# Nanobody variants against a UPF0147 family protein

The target is a UPF0147 family protein from a Candidatus Woesearchaeota archaeon.

Target sequence: MIAKLQENINEILKALASLKEDESVPKNIRAKIEEIIVILNEDSDISGKVGKSLHTLDEVSEDLNIQPFIRTQIWNITSMLEKLNH

Starting nanobody, numbered sequentially like the target: DVQLVESGGGLVQPGGSLRLSCAASGRSISNYVMGWFRQAPGKEREFVVAILLTVIKNDAVSLEGRFTISRDNAKNTVYLQINSLRPEDTAVYYCASSEDVNIERAKSPDYYDYWGQGTLVTVSS

This is the structural model for those sequences.
Amino acid sequence: MIAKLQENINEILKALASLKEDESVPKNIRAKIEEIIVILNEDSDISGKVGKSLHTLDEVSEDLNIQPFIRTQIWNITSMLEKLNH
Amino acid sequence: DVQLVESGGGLVQPGGSLRLSCAASGRSISNYVMGWFRQAPGKEREFVVAILLTVIKNDAVSLEGRFTISRDNAKNTVYLQINSLRPEDTAVYYCASSEDVNIERAKSPDYYDYWGQGTLVTVSS
Repeated sequence: MIAKLQENINEILKALASLKEDESVPKNIRAKIEEIIVILNEDSDISGKVGKSLHTLDEVSEDLNIQPFIRTQIWNITSMLEKLNH
Repeated sequence: DVQLVESGGGLVQPGGSLRLSCAASGRSISNYVMGWFRQAPGKEREFVVAILLTVIKNDAVSLEGRFTISRDNAKNTVYLQINSLRPEDTAVYYCASSEDVNIERAKSPDYYDYWGQGTLVTVSS
């Protein structure tokens, strides 16, 4: 159970890292991605991390400049995060 | 390729302070986990501290907050500030870099993909 949780978190972190390093992603969106990487690496409870991360992703989704491919990746990451609560 | 070069080691007296540097080339350090390890004679390589973005992972209990990691992204350099030096801090200090962004794995030497050659710190009266 805990080993699977850590594997799932690592998968989410790899997806976030890919977005962070993609130069076609606007700088303001990359900064939000960095915030989520930080949140998921903090020494705190998983429920709090997921909640904060989902909130930050919602802020990205409200950005009118978001390109379609970024929106698709945000949706995928959101789905992965929501599964951590189950 | 990523190359890491440590510097700043030397002979210091107990109670002194020292700042080690790790100059990186080939990649930006701001995107990766950067860590410091040390190896005393006859011992295994020991984790000291790591940094990813604003997150710091350290062995705070055994090191009593005497070791502080920082970085200068413009110089692509990571630092280790060592305060209140003790004879047991005598070791070769190594800088390491991982291509991953999961700092929970940073205590394991196997997590790191690149290593410097080390810099010797000797603490003696």

All structures and all gains, losses and neutral outcomes described here are computed rather than measured.

## 1. Asn31Tyr + Val55Lys

Binder Asn31, in CDR1, hydrogen-bonds to target Lys20, while Val55, in CDR2, rests against target Val38 and Asn41. Under this variant, interaction is predicted to be strongly disfavoured, and the starting design remains the current lead. No reliable bound arrangement emerges. Tyrosine may be too long to preserve the hydrogen bond, and lysine brings charge to a partly nonpolar patch.

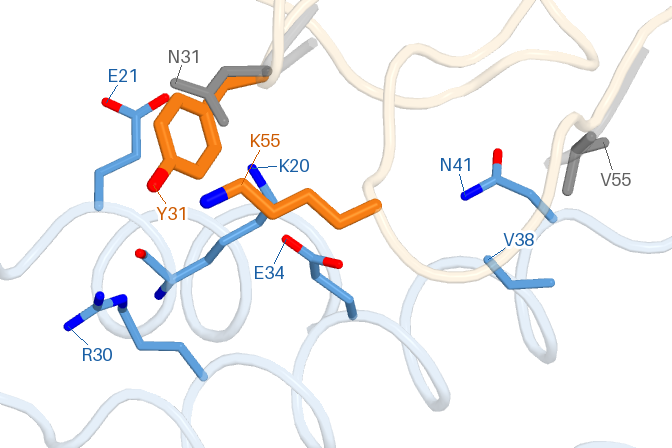
Val55Lys and Asn31Tyr overlaid on the lead's pose near target Lys20, Val38 and Asn41, with old side chains gray, new ones orange and target residues blue. Each close-up shows one of several predicted models, with close polar atoms joined by dashes; the description keeps to bonds found in a majority of the models.

## 2. Asn102Val + Arg105Gly

In CDR3, Asn102 hydrogen-bonds to target Asn10 and contacts Leu13, while Arg105 only grazes target Asn10. This pair leaves the predicted interaction essentially alone and is not retained. Val102 lies against both target residues without the hydrogen bond, and Gly105 makes no lasting contact. Nonpolar contact may compensate for the lost polar one.

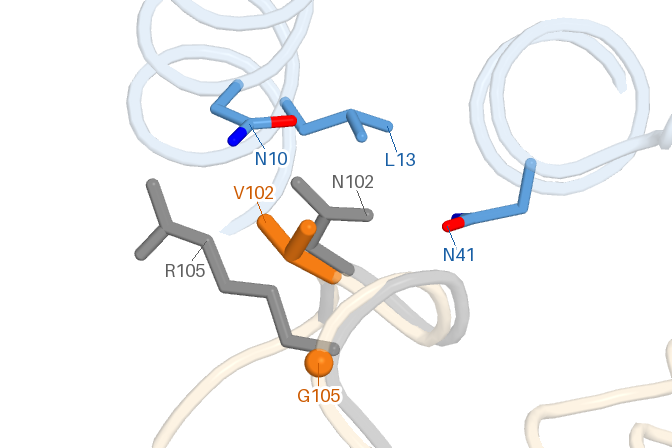
Asn102Val and Arg105Gly with target Asn10, Leu13 and Asn41.

## 3. Leu52Phe + Thr54Val + Val101Ile

In CDR2, Leu52 brushes target Ile37 and Asn41, and Thr54 brushes target Val38. Val101, in CDR3, sits against target Leu13 and Ala17, with its backbone hydrogen-bonded to Asn41. Together these edits greatly worsen modelled binding, so the lead stands. The variant cannot be placed with confidence, perhaps because the larger side chains at 52 and 101 crowd the target's helices.

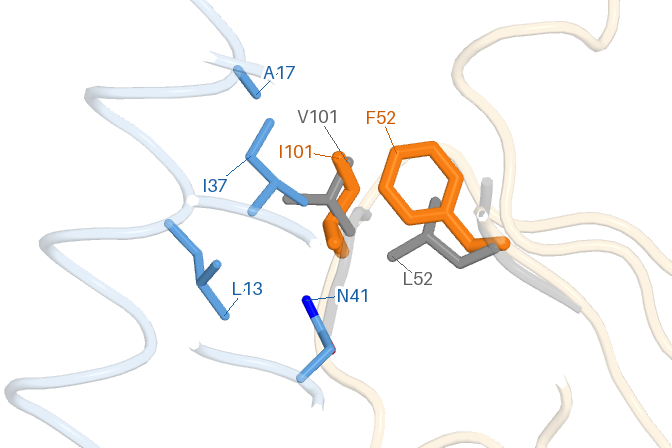
Val101Ile and Leu52Phe overlaid on the lead's pose, with target Leu13, Ala17, Ile37 and Asn41.

## 4. Leu53Arg + Asp100Asn

Binder Leu53 covers target Glu34, Ile37 and Val38, whereas Asp100, in CDR3, only skims target Asn10 and Lys14. If both edits are applied, expected binding drops sharply, and neither is kept. The bound position becomes uncertain. Arginine could in principle pair with target Glu34, but probably covers the neighbouring hydrophobic residues poorly.

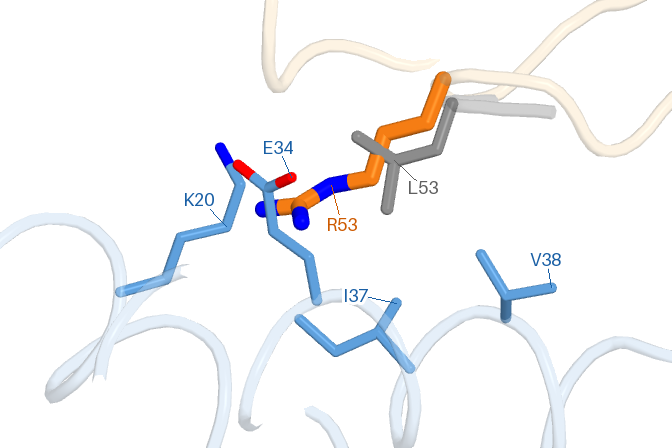
Leu53Arg overlaid on the lead's pose, with target Glu34, Ile37 and Val38.

## 5. Asp100Asn + Glu104Gln + Arg105Glu

All three CDR3 residues make marginal contacts: Asp100 with target Asn10 and Lys14, Glu104 with Asn41, and Arg105 with Asn10. Computed against the current lead, the outcome is strongly negative, and the variant is dropped. It yields no dependable complex. Such light contacts do not explain the loss, although redistributing charge might disturb the loop.

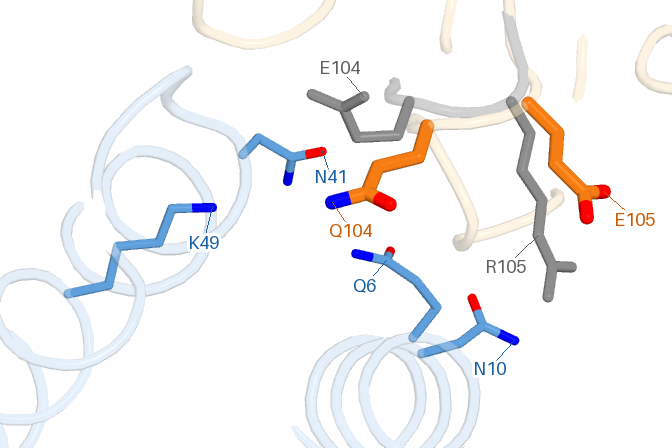
Glu104Gln and Arg105Glu overlaid on the lead's pose, with target Gln6, Asn10, Asn41 and Lys49.

## 6. Leu53Asn + Asn102His

Binder Leu53 lies on target Glu34, Ile37 and Val38, and Asn102 meets target Asn10 and Leu13. Under this variant, interaction is predicted to be heavily disfavoured, leaving the lead unchanged. No convincing binding mode is found. A polar amide is plausibly a poor replacement for leucine over hydrophobic side chains, though the histidine's effect cannot be separated.

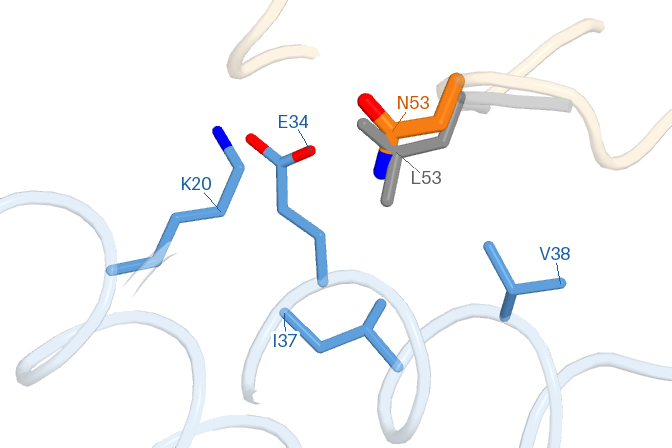
Leu53Asn overlaid on the lead's pose, with target Glu34, Ile37 and Val38.

## 7. Leu53Ile + Thr54Pro

These CDR2 edits replace the leucine on target Glu34, Ile37 and Val38 and the threonine at the edge of Val38. They greatly weaken the modelled interaction and are set aside. The variant has no well-defined placement. Isoleucine stays hydrophobic but branches closer to the backbone, and proline restricts backbone geometry, so either could spoil the loop's fit.

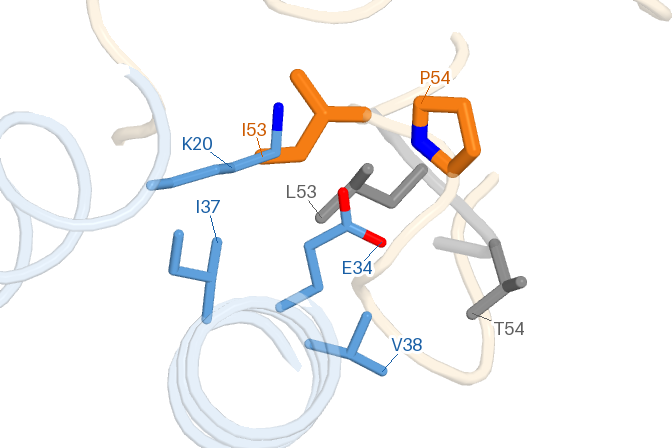
Leu53Ile and Thr54Pro overlaid on the lead's pose, with target Glu34, Ile37 and Val38.

## 8. Ile103Leu + Asp113Glu

In CDR3, Ile103 rests on target Asn41 and hydrogen-bonds to it through the backbone, while Asp113 has no persistent target contact. Although conservative, the pair makes predicted binding much worse and is discarded. The complex is no longer modelled reliably. Isoleucine's branching may help hold the backbone in position, but an indirect effect from 113 is also possible.

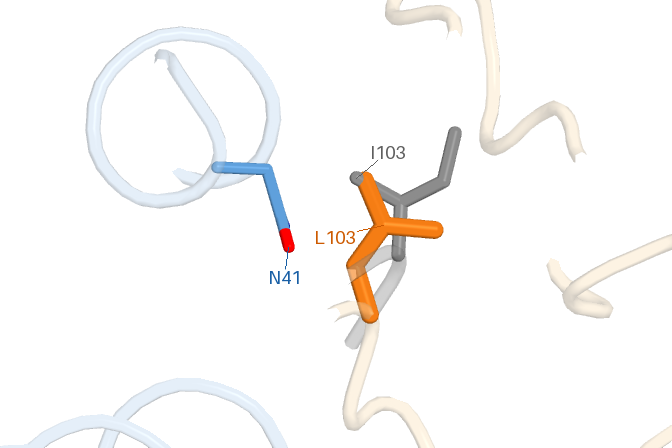
Ile103Leu with target Asn41.

## 9. Val55Ala + Asp100Glu

Binder Val55 contacts target Val38 and Asn41, and Asp100 lightly touches target Asn10 and Lys14. With both edits applied, expected binding falls steeply, and the lead is retained. No trustworthy arrangement results. Alanine probably leaves target Val38 less covered, while the longer glutamate has an unknown share in the loss.

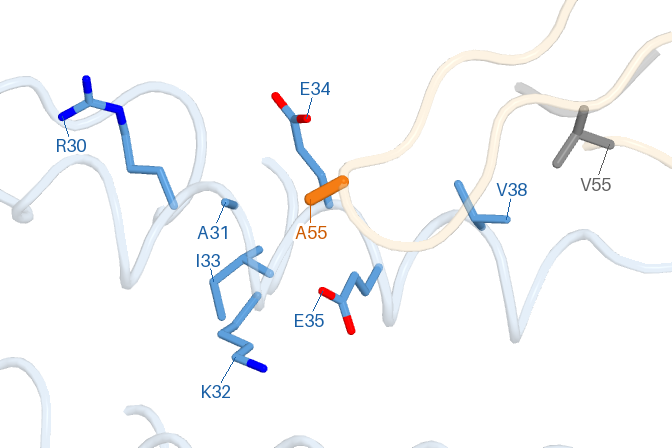
Val55Ala overlaid on the lead's pose, with target Glu34, Glu35 and Val38.

## 10. Leu53Phe + Ile103Pro

Binder Leu53 meets target Glu34, Ile37 and Val38, and Ile103 makes its backbone hydrogen bond to target Asn41. The computed comparison with the current lead is strongly negative, so neither edit goes forward. The binder's position is unresolved. Proline lacks the backbone NH that can donate a hydrogen bond, and phenylalanine may be too bulky for the leucine's site.

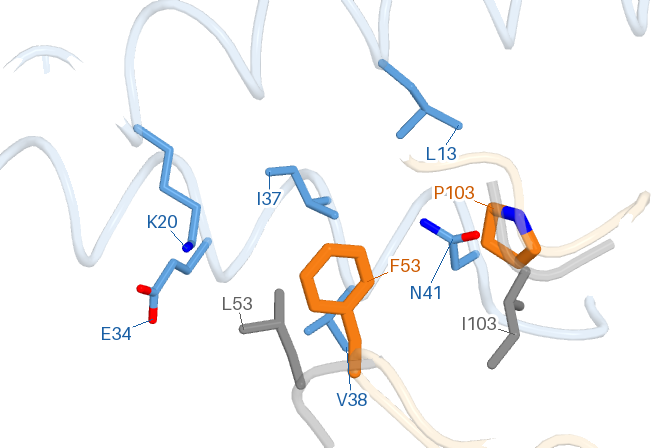
Leu53Phe and Ile103Pro overlaid on the lead's pose, with target Glu34, Ile37, Val38 and Asn41.

## 11. Ser30Ile + Leu52Phe

Ser30, in CDR1, grazes target Lys20, and binder Leu52 grazes target Ile37 and Asn41. Under this variant, predicted interaction is strongly disfavoured, and the lead holds. Again no credible complex forms. Phe52 has now appeared in two large losses, suggesting little room for a ring, though it is never tested alone.

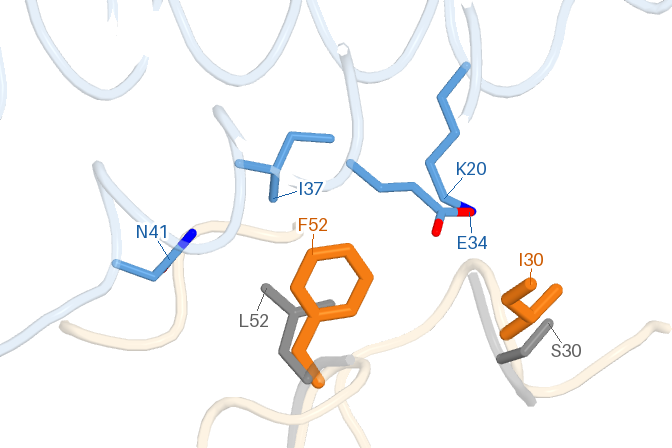
Leu52Phe and Ser30Ile overlaid on the lead's pose, with target Lys20, Ile37 and Asn41.

## 12. Ser30Thr + Asn102Glu + Arg105Lys

Binder Ser30 and Arg105 lie at the fringes of target Lys20 and Asn10, respectively, while Asn102 engages target Asn10 and Leu13. The combination greatly weakens the computed interaction and is not adopted. Its bound geometry is uncertain. The least conservative edit, Asn102Glu, would put a charge beside target Leu13, which may be costly.

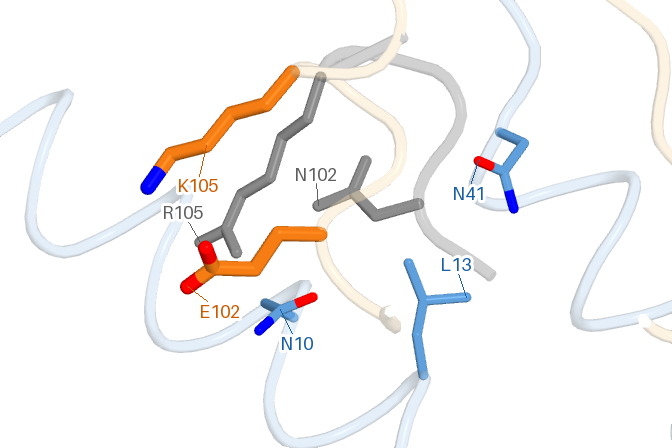
Asn102Glu and Arg105Lys overlaid on the lead's pose, with target Asn10, Leu13 and Asn41.

## 13. Asp100Tyr + Val101Ser

Binder Asp100 skims target Asn10 and Lys14, while Val101 covers target Leu13 and Ala17 and bonds to Asn41 through its backbone. These edits make modelled binding far worse, and the starting design stays ahead. No placement is well supported. Serine likely sacrifices hydrophobic contact, and the adjacent tyrosine may be hard to accommodate.

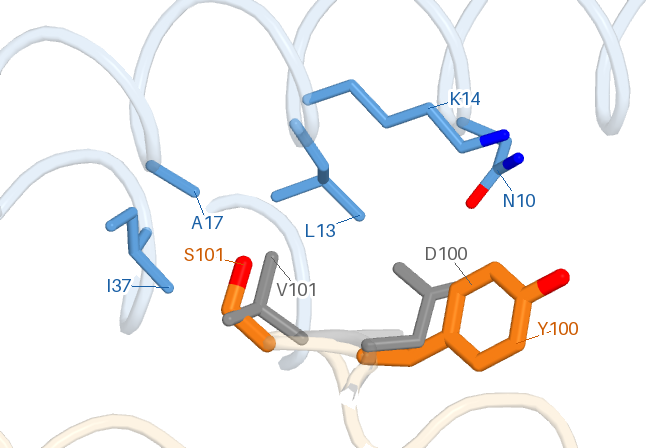
Val101Ser and Asp100Tyr overlaid on the lead's pose, with target Asn10, Leu13, Lys14 and Ala17.

## 14. Leu52Ile + Asp100Pro + Val101Pro

Binder Leu52 brushes target Ile37 and Asn41, Asp100 brushes Asn10 and Lys14, and Val101 contacts Leu13, Ala17 and Asn41. If all three edits are applied, predicted binding goes up, and this variant becomes the current lead.

Ile52 now rests on target Asn41, and Pro100 on Asn10 and Lys14. Pro101 retains valine's contacts and also reaches target Ile37. Its backbone hydrogen bond to Asn41 survives, as proline can still accept one through its carbonyl. Elsewhere, binder Asn31 gains contact with target Glu21, and Asn102 hydrogen-bonds to target Gln6. The prolines may stiffen CDR3 in a complementary shape, but no single edit can be credited.

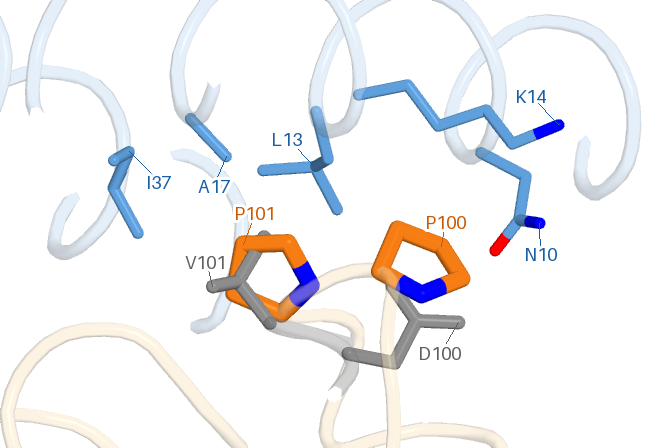
Val101Pro and Asp100Pro with target Asn10, Leu13, Lys14, Ala17 and Ile37.

## 15. Asn102Tyr + Arg105Gly

In the current lead, Asn102 hydrogen-bonds to target Gln6 and Asn10 and contacts Leu13, while Arg105 just reaches target Asn10. The computed outcome is positive for binding, and both edits are carried forward.

Tyr102 spreads across target Gln6, Ile9, Asn10 and Leu13, and Gly105 makes no consistent contact. Binder Pro100 loosens from target Asn10 and Lys14, and Pro101 from Ile37. The ring's broad coverage plausibly outweighs these losses. Gly105 also occurred in the neutral variant 2, which points towards tyrosine, although the backgrounds differ.

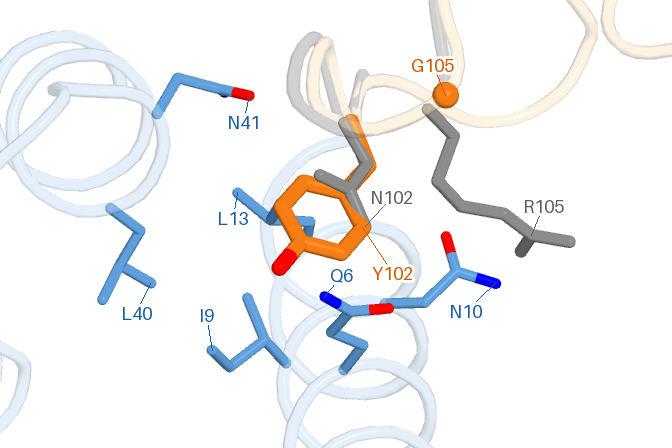
Asn102Tyr and Arg105Gly with target Gln6, Ile9, Asn10 and Leu13.

## 16. Pro100Asn + Asp110Ser

Binder Pro100 now only grazes target Asn10, and Asp110, also in CDR3, has no stable target contact. Under this variant, interaction is predicted to be strongly favoured, making it the current lead.

Asn100 hydrogen-bonds to target Asn10, Ser110 remains out of regular contact, and binder Tyr32 loses a hydrogen bond to target Glu21. The new amide pairing is a plausible source of the gain, though removing the charge at 110 could act indirectly. Asn100 also featured in the large losses of variants 4 and 5, so its value may depend on the accompanying residues.

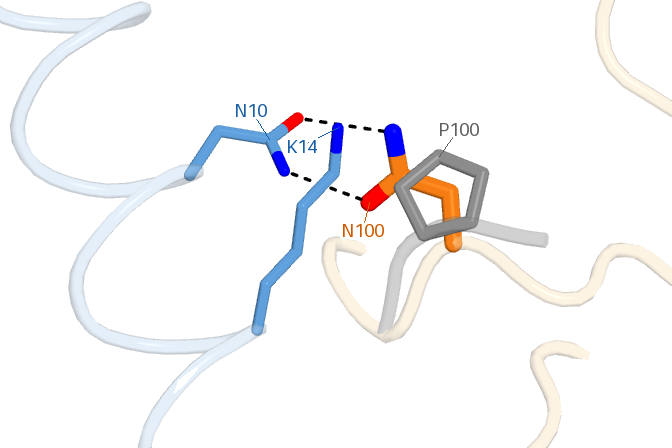
Pro100Asn with target Asn10 and Lys14.

## What the predictions favour

The best design overall is variant 16, which carries Leu52Ile + Asp100Asn + Val101Pro + Asn102Tyr + Arg105Gly + Asp110Ser. Its interface is confidently modelled, and its predicted binding far exceeds that of the starting design.

Final sequence: DVQLVESGGGLVQPGGSLRLSCAASGRSISNYVMGWFRQAPGKEREFVVAIILTVIKNDAVSLEGRFTISRDNAKNTVYLQINSLRPEDTAVYYCASSENPYIEGAKSPSYYDYWGQGTLVTVSS

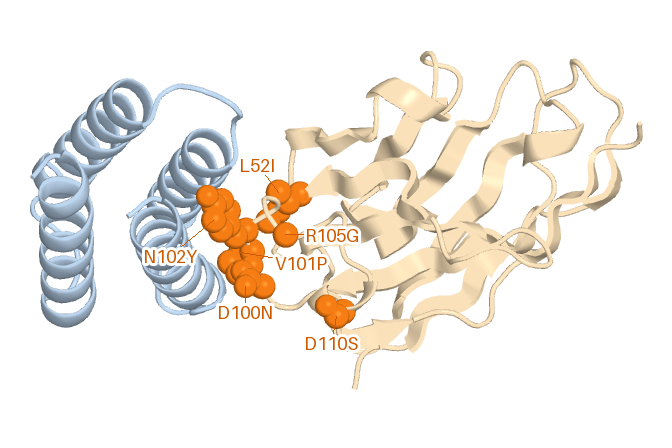
The final complex, with the target pale blue, the binder pale orange and side chains that differ from the start as orange spheres.

In CDR3, the predictions favour a neutral amide at 100 facing target Asn10, and a compact nonpolar proline at 101 over Leu13, Lys14 and Ala17. Tyrosine suits 102, covering target Ile9 and Leu13 while hydrogen-bonding to Gln6, which binder Glu104 also contacts. Target Asn41 appears to anchor the loop through the backbones of Pro101 and Ile103.

In CDR2, they favour medium-sized aliphatic side chains: Ile52 against target Asn41, Leu53 over Glu34, Ile37 and Val38, and Val55 against Val38, Asn41 and Glu42. In CDR1, the small polar Asn31 hydrogen-bonds to target Lys20, Glu21 and the backbone of Ala17.

Because edits always came in groups, the cautions are provisional. The predictions argue against replacing binder Asn31, Leu53, Val55 or Ile103, against phenylalanine at 52, and against serine at 101 or glutamate at 102, beside target Leu13.